# Fitting a nanobody to a small chaperonin

A polar protein surface is already well served by water. To bind there, a partner must replace the hydrogen bonds it displaces and make use of whatever nonpolar surface is available. That is the problem posed by this 10 kDa chaperonin from a marine sediment metagenome, whose strands and loops mix charged, polar and hydrophobic residues.

Target sequence: MKLRPLHDYILVDQPQAKNISYGGIIIAGDQEKPLRGTVLEVGPGRFFCDKRIKPTVKVGDTVLFGKSVGEEVELDSNTTIFVLRETQILAVVE

Starting nanobody: QVQLVESGGGLVQPGGSLRLSCAASGFSMYYVTMSWVRQAPGEGFEWVSSIGHGGKREDGDSAKGRFTTSRDDAKNTLYLQMSNLQPEDTGVYYCATGRVIDGEPRFKSWGQGTQVTVSS

Structure prediction before any mutation:
Amino acid sequence: MKLRPLHDYILVDQPQAKNISYGGIIIAGDQEKPLRGTVLEVGPGRFFCDKRIKPTVKVGDTVLFGKSVGEEVELDSNTTIFVLRETQILAVVE
Amino acid sequence: QVQLVESGGGLVQPGGSLRLSCAASGFSMYYVTMSWVRQAPGEGFEWVSSIGHGGKREDGDSAKGRFTTSRDDAKNTLYLQMSNLQPEDTGVYYCATGRVIDGEPRFKSWGQGTQVTVSS
Repeated sequence: MKLRPLHDYILVDQPQAKNISYGGIIIAGDQEKPLRGTVLEVGPGRFFCDKRIKPTVKVGDTVLFGKSVGEEVELDSNTTIFVLRETQILAVVE
Repeated sequence: QVQLVESGGGLVQPGGSLRLSCAASGFSMYYVTMSWVRQAPGEGFEWVSSIGHGGKREDGDSAKGRFTTSRDDAKNTLYLQMSNLQPEDTGVYYCATGRVIDGEPRFKSWGQGTQVTVSS
């Protein structure tokens, strides 16, 4: 299934959480860090003052975002992506 | 049901070539990062390469210059083209969903593997 994001929506692949590391115990410190993900698709951008403002991220970028933002979308039983607004992205990892 | 089935392994002479395939079913590969991992006899697992959405590749040290990972999302199939094979490349080659992140492997689903033997 292929998605075409609208407006300033950004689709992001998120790495699996490292939640079973030391005998099946989840380390709480790892759960507090911002999430990282690879940009899968980029929307055309939002309109502002009759101009379309193209997002500055591009497919393939690794981005940081807060763990409590965006929408988790299940595409099939084994594939989950995040849908973010451009403004929810904190940084591009270089 | 998620299923990964590797094929294309076999016996090959040193310096030879093989092309491995991994047929995925039960999910779409389109947005998924796919990886190749191998295990030599008596050894642990070694990450070979990964390929993400849009064709972005990451290769392990053993793959650089010799192995090329590719994907055909229309056929839901992952490929590994291996060239200039040497006896140390002998092992079972697995297809997996996921990637290595910051040196840490993060693989969710695995295939059963296909045997590659490089011997004169």

All structures and binding changes here are computed predictions, not measurements. Numbering runs sequentially along each chain rather than following an antibody scheme. Every swap is in the binder, and each candidate is compared with its parent, the best design up to that point.

## 1. K56R+D102R

K56, in the binder's CDR2 loop, hydrogen-bonds to the backbone of target G60, while D102 in CDR3 forms a salt bridge with target R36. Computed binding goes down, and no reliable pose emerges. Facing one arginine with another probably causes repulsion, though K56R may contribute.

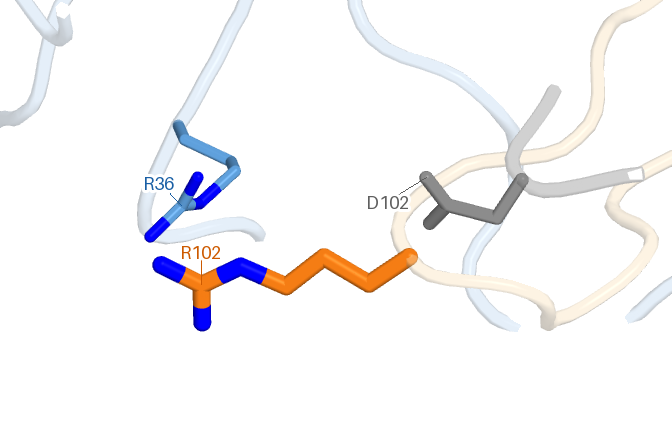
D102R beside target R36, with the old side chain gray, the new one orange and the target blue. Each close-up shows one of several predicted models, with close polar atoms joined by dashes; some don't hold up in repeat predictions, and the text doesn't count them.

## 2. S28V+R99Y

S28 in CDR1 uses its backbone to hydrogen-bond to target D76, and R99 in CDR3 bonds to target T38. The predicted effect is negative, with the binder's placement uncertain. Tyrosine may be unable to reproduce arginine's bond, and valine may suit its polar surroundings poorly.

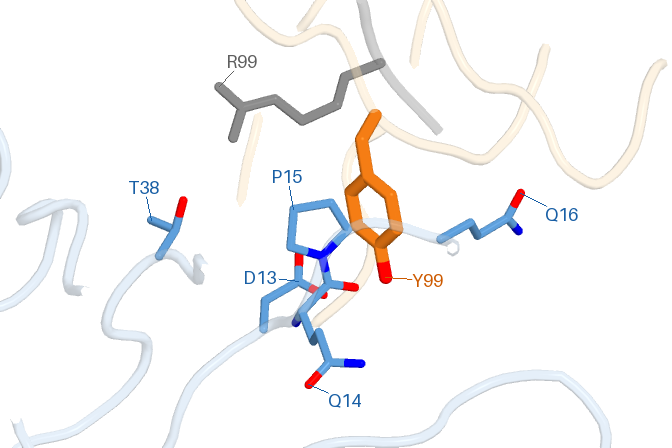
R99Y, overlaid on the parent's pose, near target D13, P15 and T38.

## 3. S28D+R106F+K108M

S28 bonds to target D76, while CDR3 residues R106 and K108 rest against target K18 and Q16, respectively. Computed binding goes up, and this candidate becomes the parent.

D28 keeps the backbone bond and adds a hydrogen bond to the backbone of target M1. F106 lies against target P15, K18 and P34, and M108 stays on target Q16. Elsewhere, binder T33 gains a bond to target D13, and binder W110 meets target S21. A phenyl ring plausibly suits prolines and a lysine better than a positive charge does, but the three swaps share the credit.

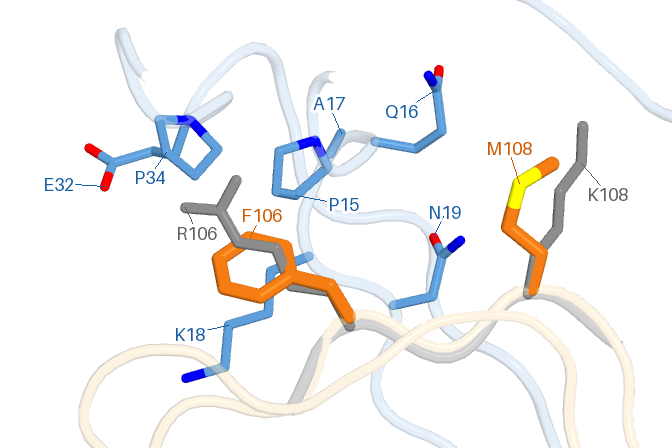
R106F+K108M near target P15, Q16, K18 and P34, with the old binder overlaid on the new pose.

## 4. D28G+R99K

D28 links to target M1 and D76, and R99 to target T38. The predicted effect is strongly negative, leaving no dependable pose. Glycine removes the carboxylate and may loosen CDR1, while lysine may miss a bond that arginine's broader tip can make.

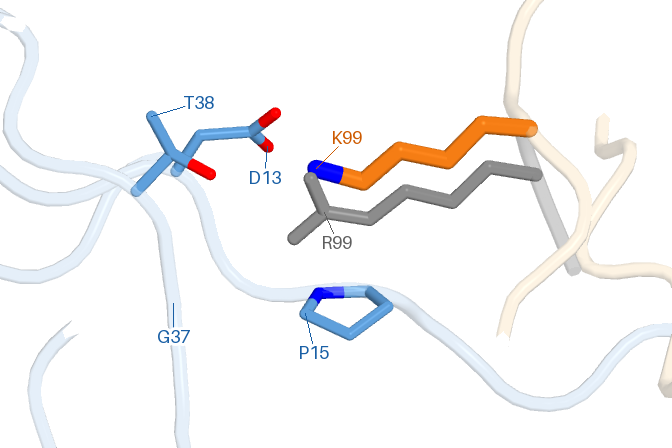
R99K near target D13, P15 and T38.

## 5. V32T

V32 in CDR1 sits against target T79. Computed binding is essentially unchanged, so the parent stays. T32 only grazes that residue, and its similarity to valine in shape probably makes it tolerable.

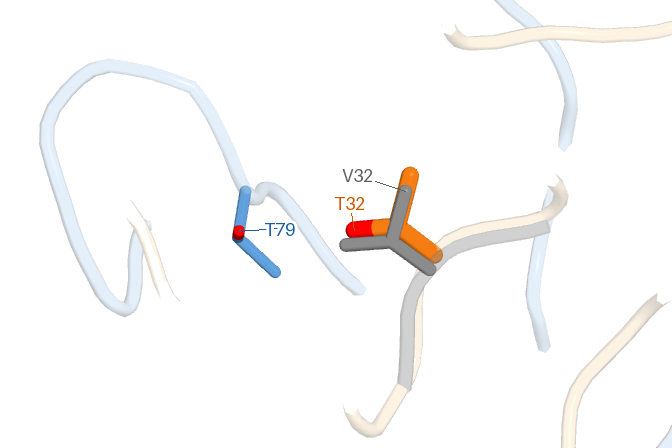
V32T beside target T79.

## 6. V32A+F106R+M108K

V32 touches target T79, F106 covers target P15, K18 and P34, and M108 meets target Q16. Computed binding goes down.

The binder shifts: R106 now contacts target Q16 and N19, K108 moves to target N78, and A32 hardly reaches target T79. New contacts form, including a bond from binder K56 to target T62, but binder W110 leaves target S21. Losing the ring against the prolines is a likely cost, as is shrinking position 32.

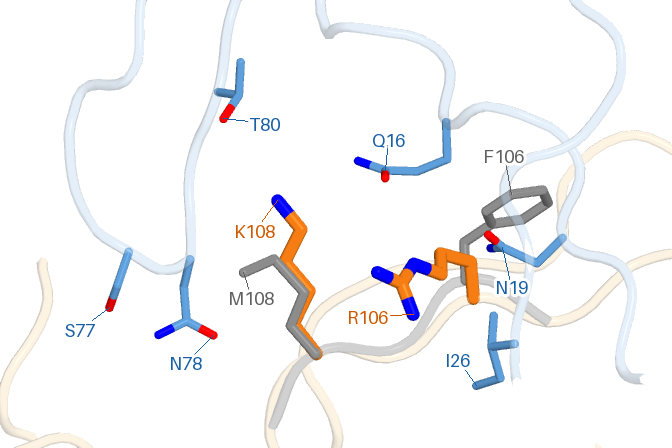
F106R+M108K near target Q16, N19 and N78, with the old binder overlaid on the new pose.

## 7. G26A+D28Y+P105Y

G26 in CDR1 brushes target S77, D28 bonds to target M1 and D76, and P105 in CDR3 leans on target K18. Computed binding goes down sharply. No trustworthy pose is available, but tyrosine may crowd position 28, and removing proline may relax a useful bend in CDR3.

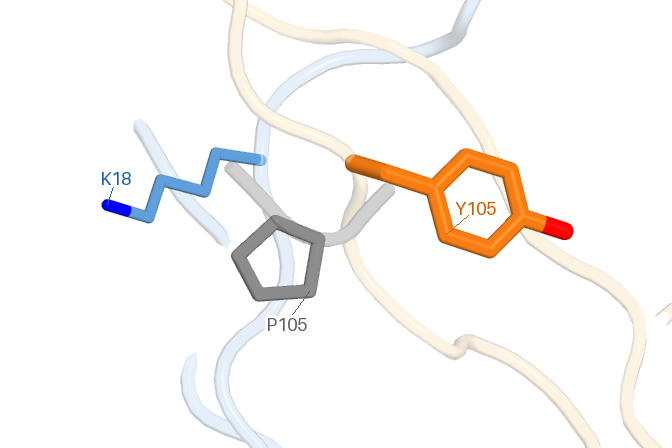
P105Y, overlaid on the parent's pose, beside target K18.

## 8. G26S

G26 makes only glancing contact with target S77. The predicted effect is neutral, and the swap is not kept. S26 is just as peripheral, which may explain the tolerance. Binder W110 loses its contact with target S21 at no evident cost.

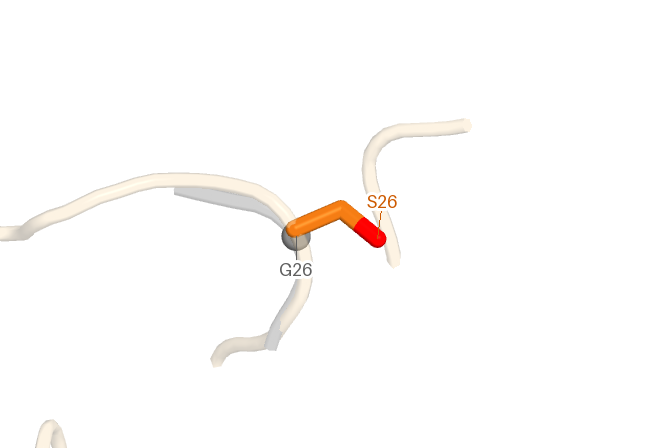
G26S, with no target residue close enough to be drawn.

## 9. F27L+Y30F+Y31F

In CDR1, F27 touches target N78 and Y30 touches target K2. Y31 nestles among target K2, L3, L40, E41 and L75, hydrogen-bonding to E41 and the L3 backbone. The predicted effect is strongly negative, and the pose is unresolved. Loss of the Y31 hydroxyl is a natural suspect, although the other swaps cannot be excluded.

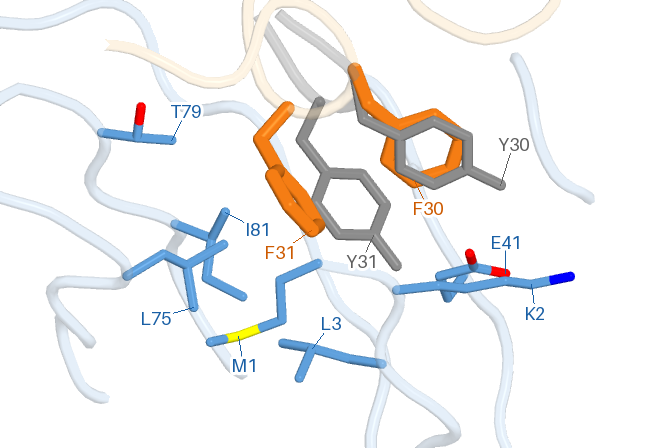
Y30F+Y31F, overlaid on the parent's pose, near target K2, L3, E41 and L75.

## 10. D28S+F106E+F107Y

D28 bonds to target M1 and D76, F106 rests on target P15, K18 and P34, and F107 skims target N19. Computed binding goes down.

S28 retains only the backbone bond to target D76, E106 scarcely meets target Q16 and K18, and Y107 has no stable partner. Binder T33 and R99 lose their hydrogen bonds, and binder Y31 loses its packing against target L3. A carboxylate is probably a poor cover for proline rings, even with a lysine nearby.

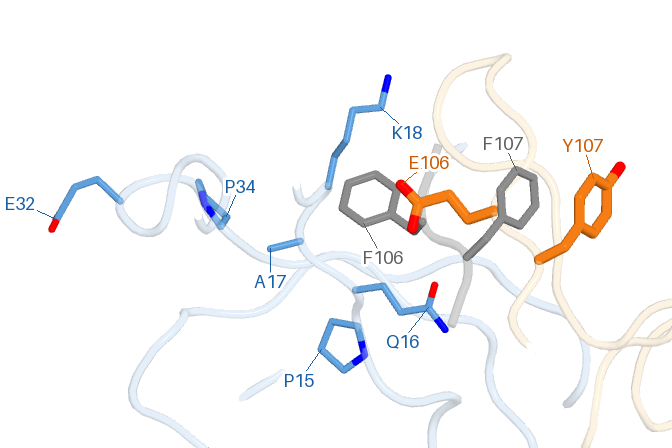
F106E+F107Y near target P15, Q16, K18 and P34.

## 11. Y30D+Y31V+R99G

Y30 lies along target K2, Y31 packs and bonds around target L3 and E41, and R99 bonds to target T38. The predicted effect is large and negative, with no convincing placement. All three side chains shrink, presumably sacrificing packing and hydrogen bonds together.

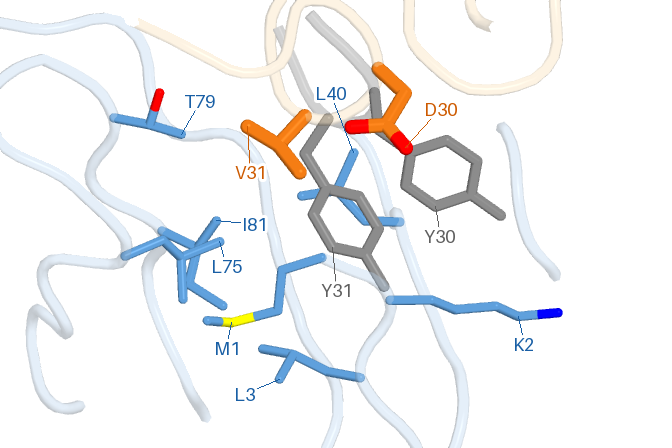
Y30D+Y31V, overlaid on the parent's pose, near target K2, L3, L40 and L75.

## 12. F27Y

F27 rests against target N78. The predicted effect is positive, and Y27 is carried forward.

The ring keeps the same partner, and the contact changes occur elsewhere. Binder framework residue V37 meets target Y22, binder P105 replaces W110 against target S21, and binder F107 forms a backbone-to-backbone hydrogen bond with target I20. The hydroxyl may subtly alter how the binder sits, but its local contacts do not explain the gain.

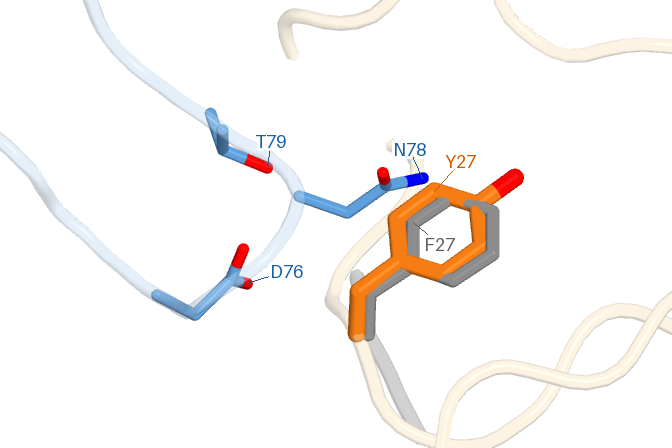
F27Y near target D76, N78 and T79.

## 13. V32N+P105V

V32 contacts target T79, and P105 now lies against target S21 and Y22. Computed binding goes down steeply.

N32 hydrogen-bonds to target N78 and T79, but V105 finds no lasting contact. Binder T33, F45 and F106 lose target D13, G23 and P15, respectively. The new bonds, which must compete with water, apparently cannot offset this wider disruption.

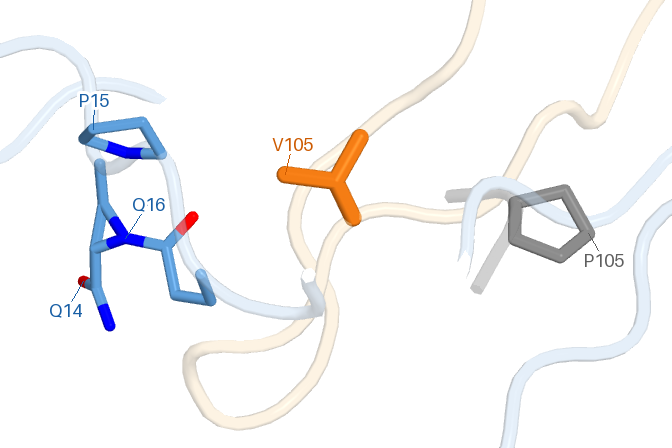
P105V near target Q14, P15 and Q16, with the old binder overlaid on the new pose.

## 14. V32T+T97S

V32 sits against target T79, and T97, at the base of CDR3, hydrogen-bonds to target N78. Computed binding goes up, so both swaps enter the parent.

T32 and S97 keep those same contacts, leaving the gain without an obvious explanation. V32T alone is neutral in candidate 5, which points toward T97S or the combination, although that comparison uses a different parent.

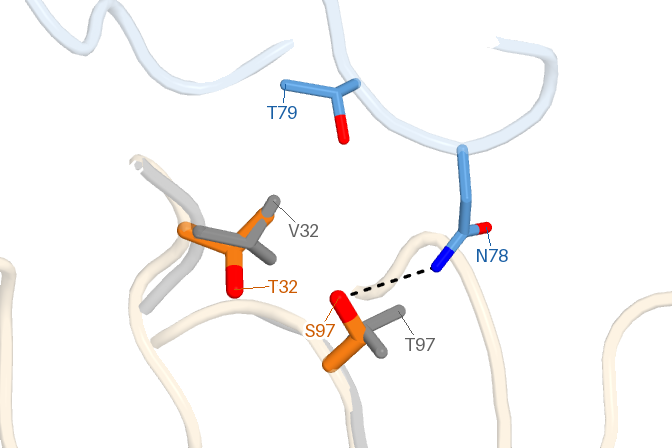
V32T+T97S beside target N78 and T79.

## 15. D28S+T32S

D28 bonds to target M1 and D76, while T32 presses on target T79. The predicted effect is strongly negative. S28 loses the bond to target M1, and S32 only brushes target D13 and T79, although binder F106 gains contact with target Q31. The missing carboxylate and methyl group may each have helped seat CDR1.

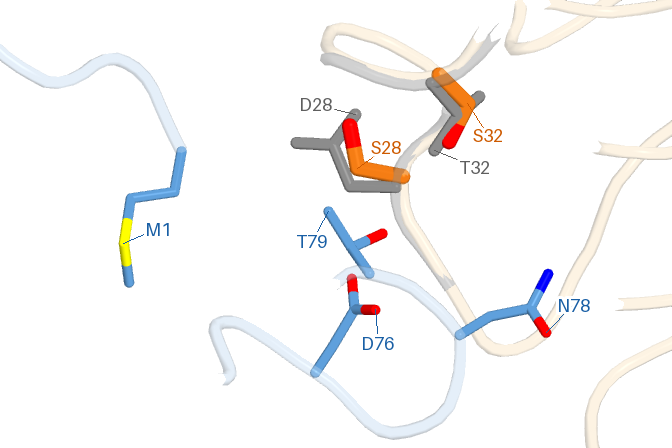
D28S+T32S near target M1, D76 and T79.

## 16. S109W

S109 in CDR3 hydrogen-bonds to target N78. Computed binding goes down by a wide margin, and the binder cannot be placed reliably. Tryptophan removes the hydroxyl and is probably too bulky for a spot where binder V2, Y27 and S97 also gather around the same asparagine.

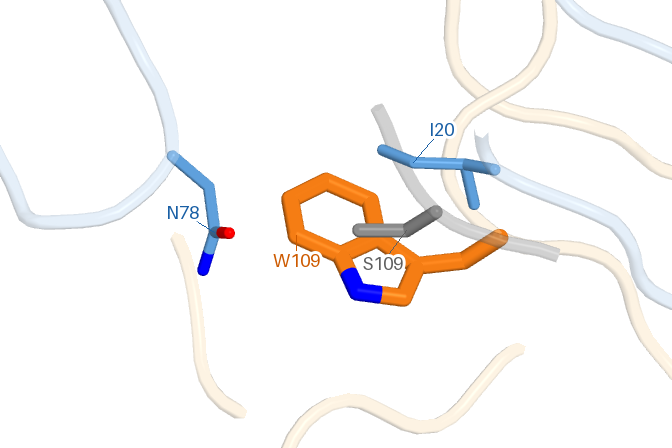
S109W near target I20 and N78.

## 17. K56E

K56 hydrogen-bonds to the backbone of target G60. The predicted effect is negative. E56 makes only marginal contact with target T38 and G60, likely because glutamate cannot donate a bond to a backbone carbonyl. Distant contacts also rearrange: binder V37 and F45 leave target Y22, while binder F107 gains a backbone bond with target K18.

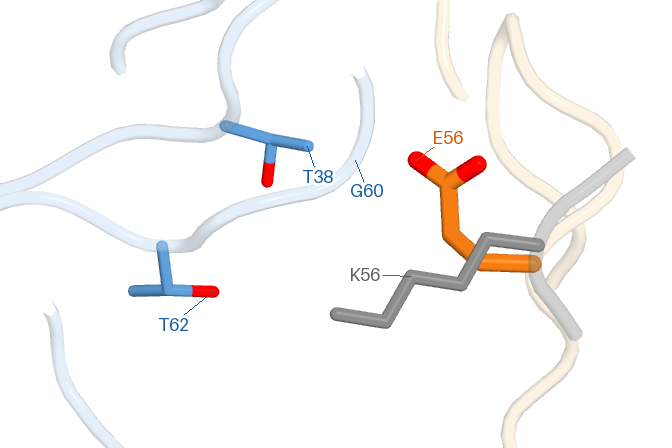
K56E near target T38, G60 and T62.

## 18. H53M+P105Y

H53 in CDR2 touches target L40 and hydrogen-bonds to its backbone, while P105 rests on target S21 and Y22. Computed binding goes down.

M53 keeps the packing without the bond, and Y105 merely skims target A17, I27 and Q31. Binder F107 and M108 gain contacts around target K18, but binder Y30 leaves target K2, and binder V37 and F45 leave target Y22. Both the missing bond and a reshaped CDR3 could contribute.

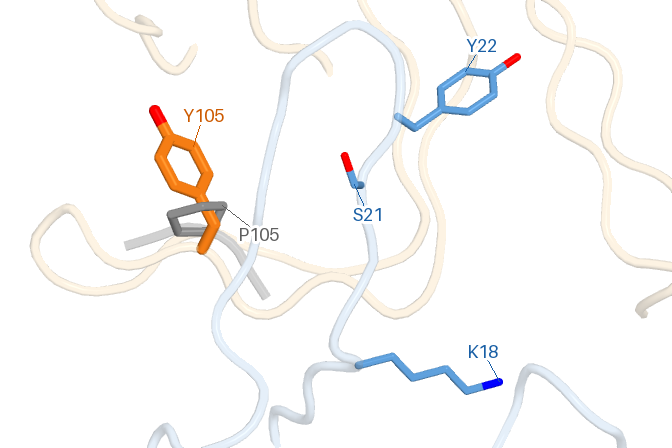
P105Y near target K18, S21 and Y22.

## 19. G26E+D28F

G26 lightly contacts target S77, and D28 bonds to target M1 and D76. The predicted effect is strongly negative, with no credible pose. Phenylalanine cannot replace aspartate's side-chain hydrogen bond, and glutamate may be unwelcome near target D76.

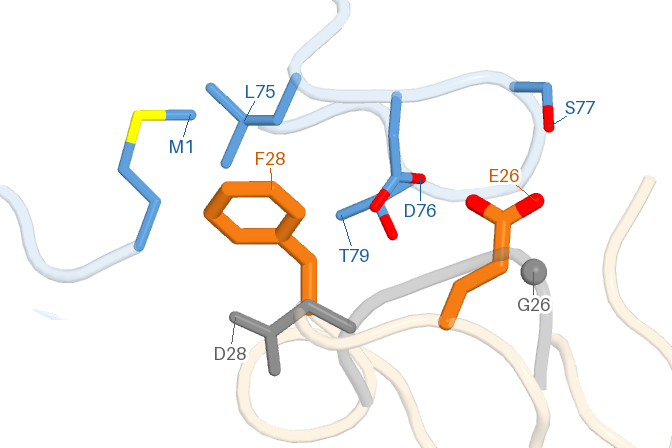
G26E+D28F, overlaid on the parent's pose, near target M1, D76 and S77.

## The resulting design

Candidate 14 is the best overall, with computed binding far above the start. It carries F27Y+S28D+V32T+T97S+R106F+K108M, and its interface is predicted with confidence.

Final sequence: QVQLVESGGGLVQPGGSLRLSCAASGYDMYYTTMSWVRQAPGEGFEWVSSIGHGGKREDGDSAKGRFTTSRDDAKNTLYLQMSNLQPEDTGVYYCASGRVIDGEPFFMSWGQGTQVTVSS

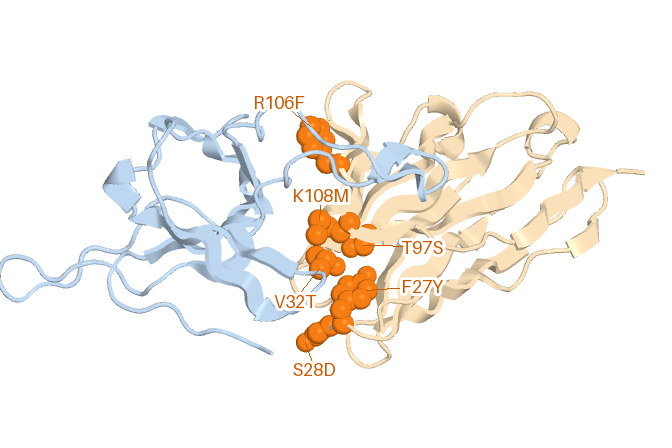
The final complex, with the target pale blue, the binder pale orange and side chains that differ from the start as orange spheres.

## What this target wants

In CDR1, the predictions favor tyrosine at 27, aspartate at 28 to reach target M1, and threonine or valine at 32 against target T79. They also favor retaining Y30 and Y31, the latter combining hydrophobic packing with hydrogen bonds. In CDR2, the donors H53 and K56 suit the target backbone at L40 and G60.

In CDR3, the favored pattern places small hydroxyl side chains at 97 and 109 beside target N78, arginine at 99 by target T38, phenylalanine at 106 over target P15 and P34, and methionine at 108 on target Q16. Binder P105 and F107, with framework V37, F45 and W110, cover the target strand from I20 to G24.

The predictions argue most directly against tryptophan at 109 and glutamate at 56, each tested alone. Evidence from combined swaps also discourages replacing D28, Y31, R99 or P105, shrinking position 32, or putting a charge at 106.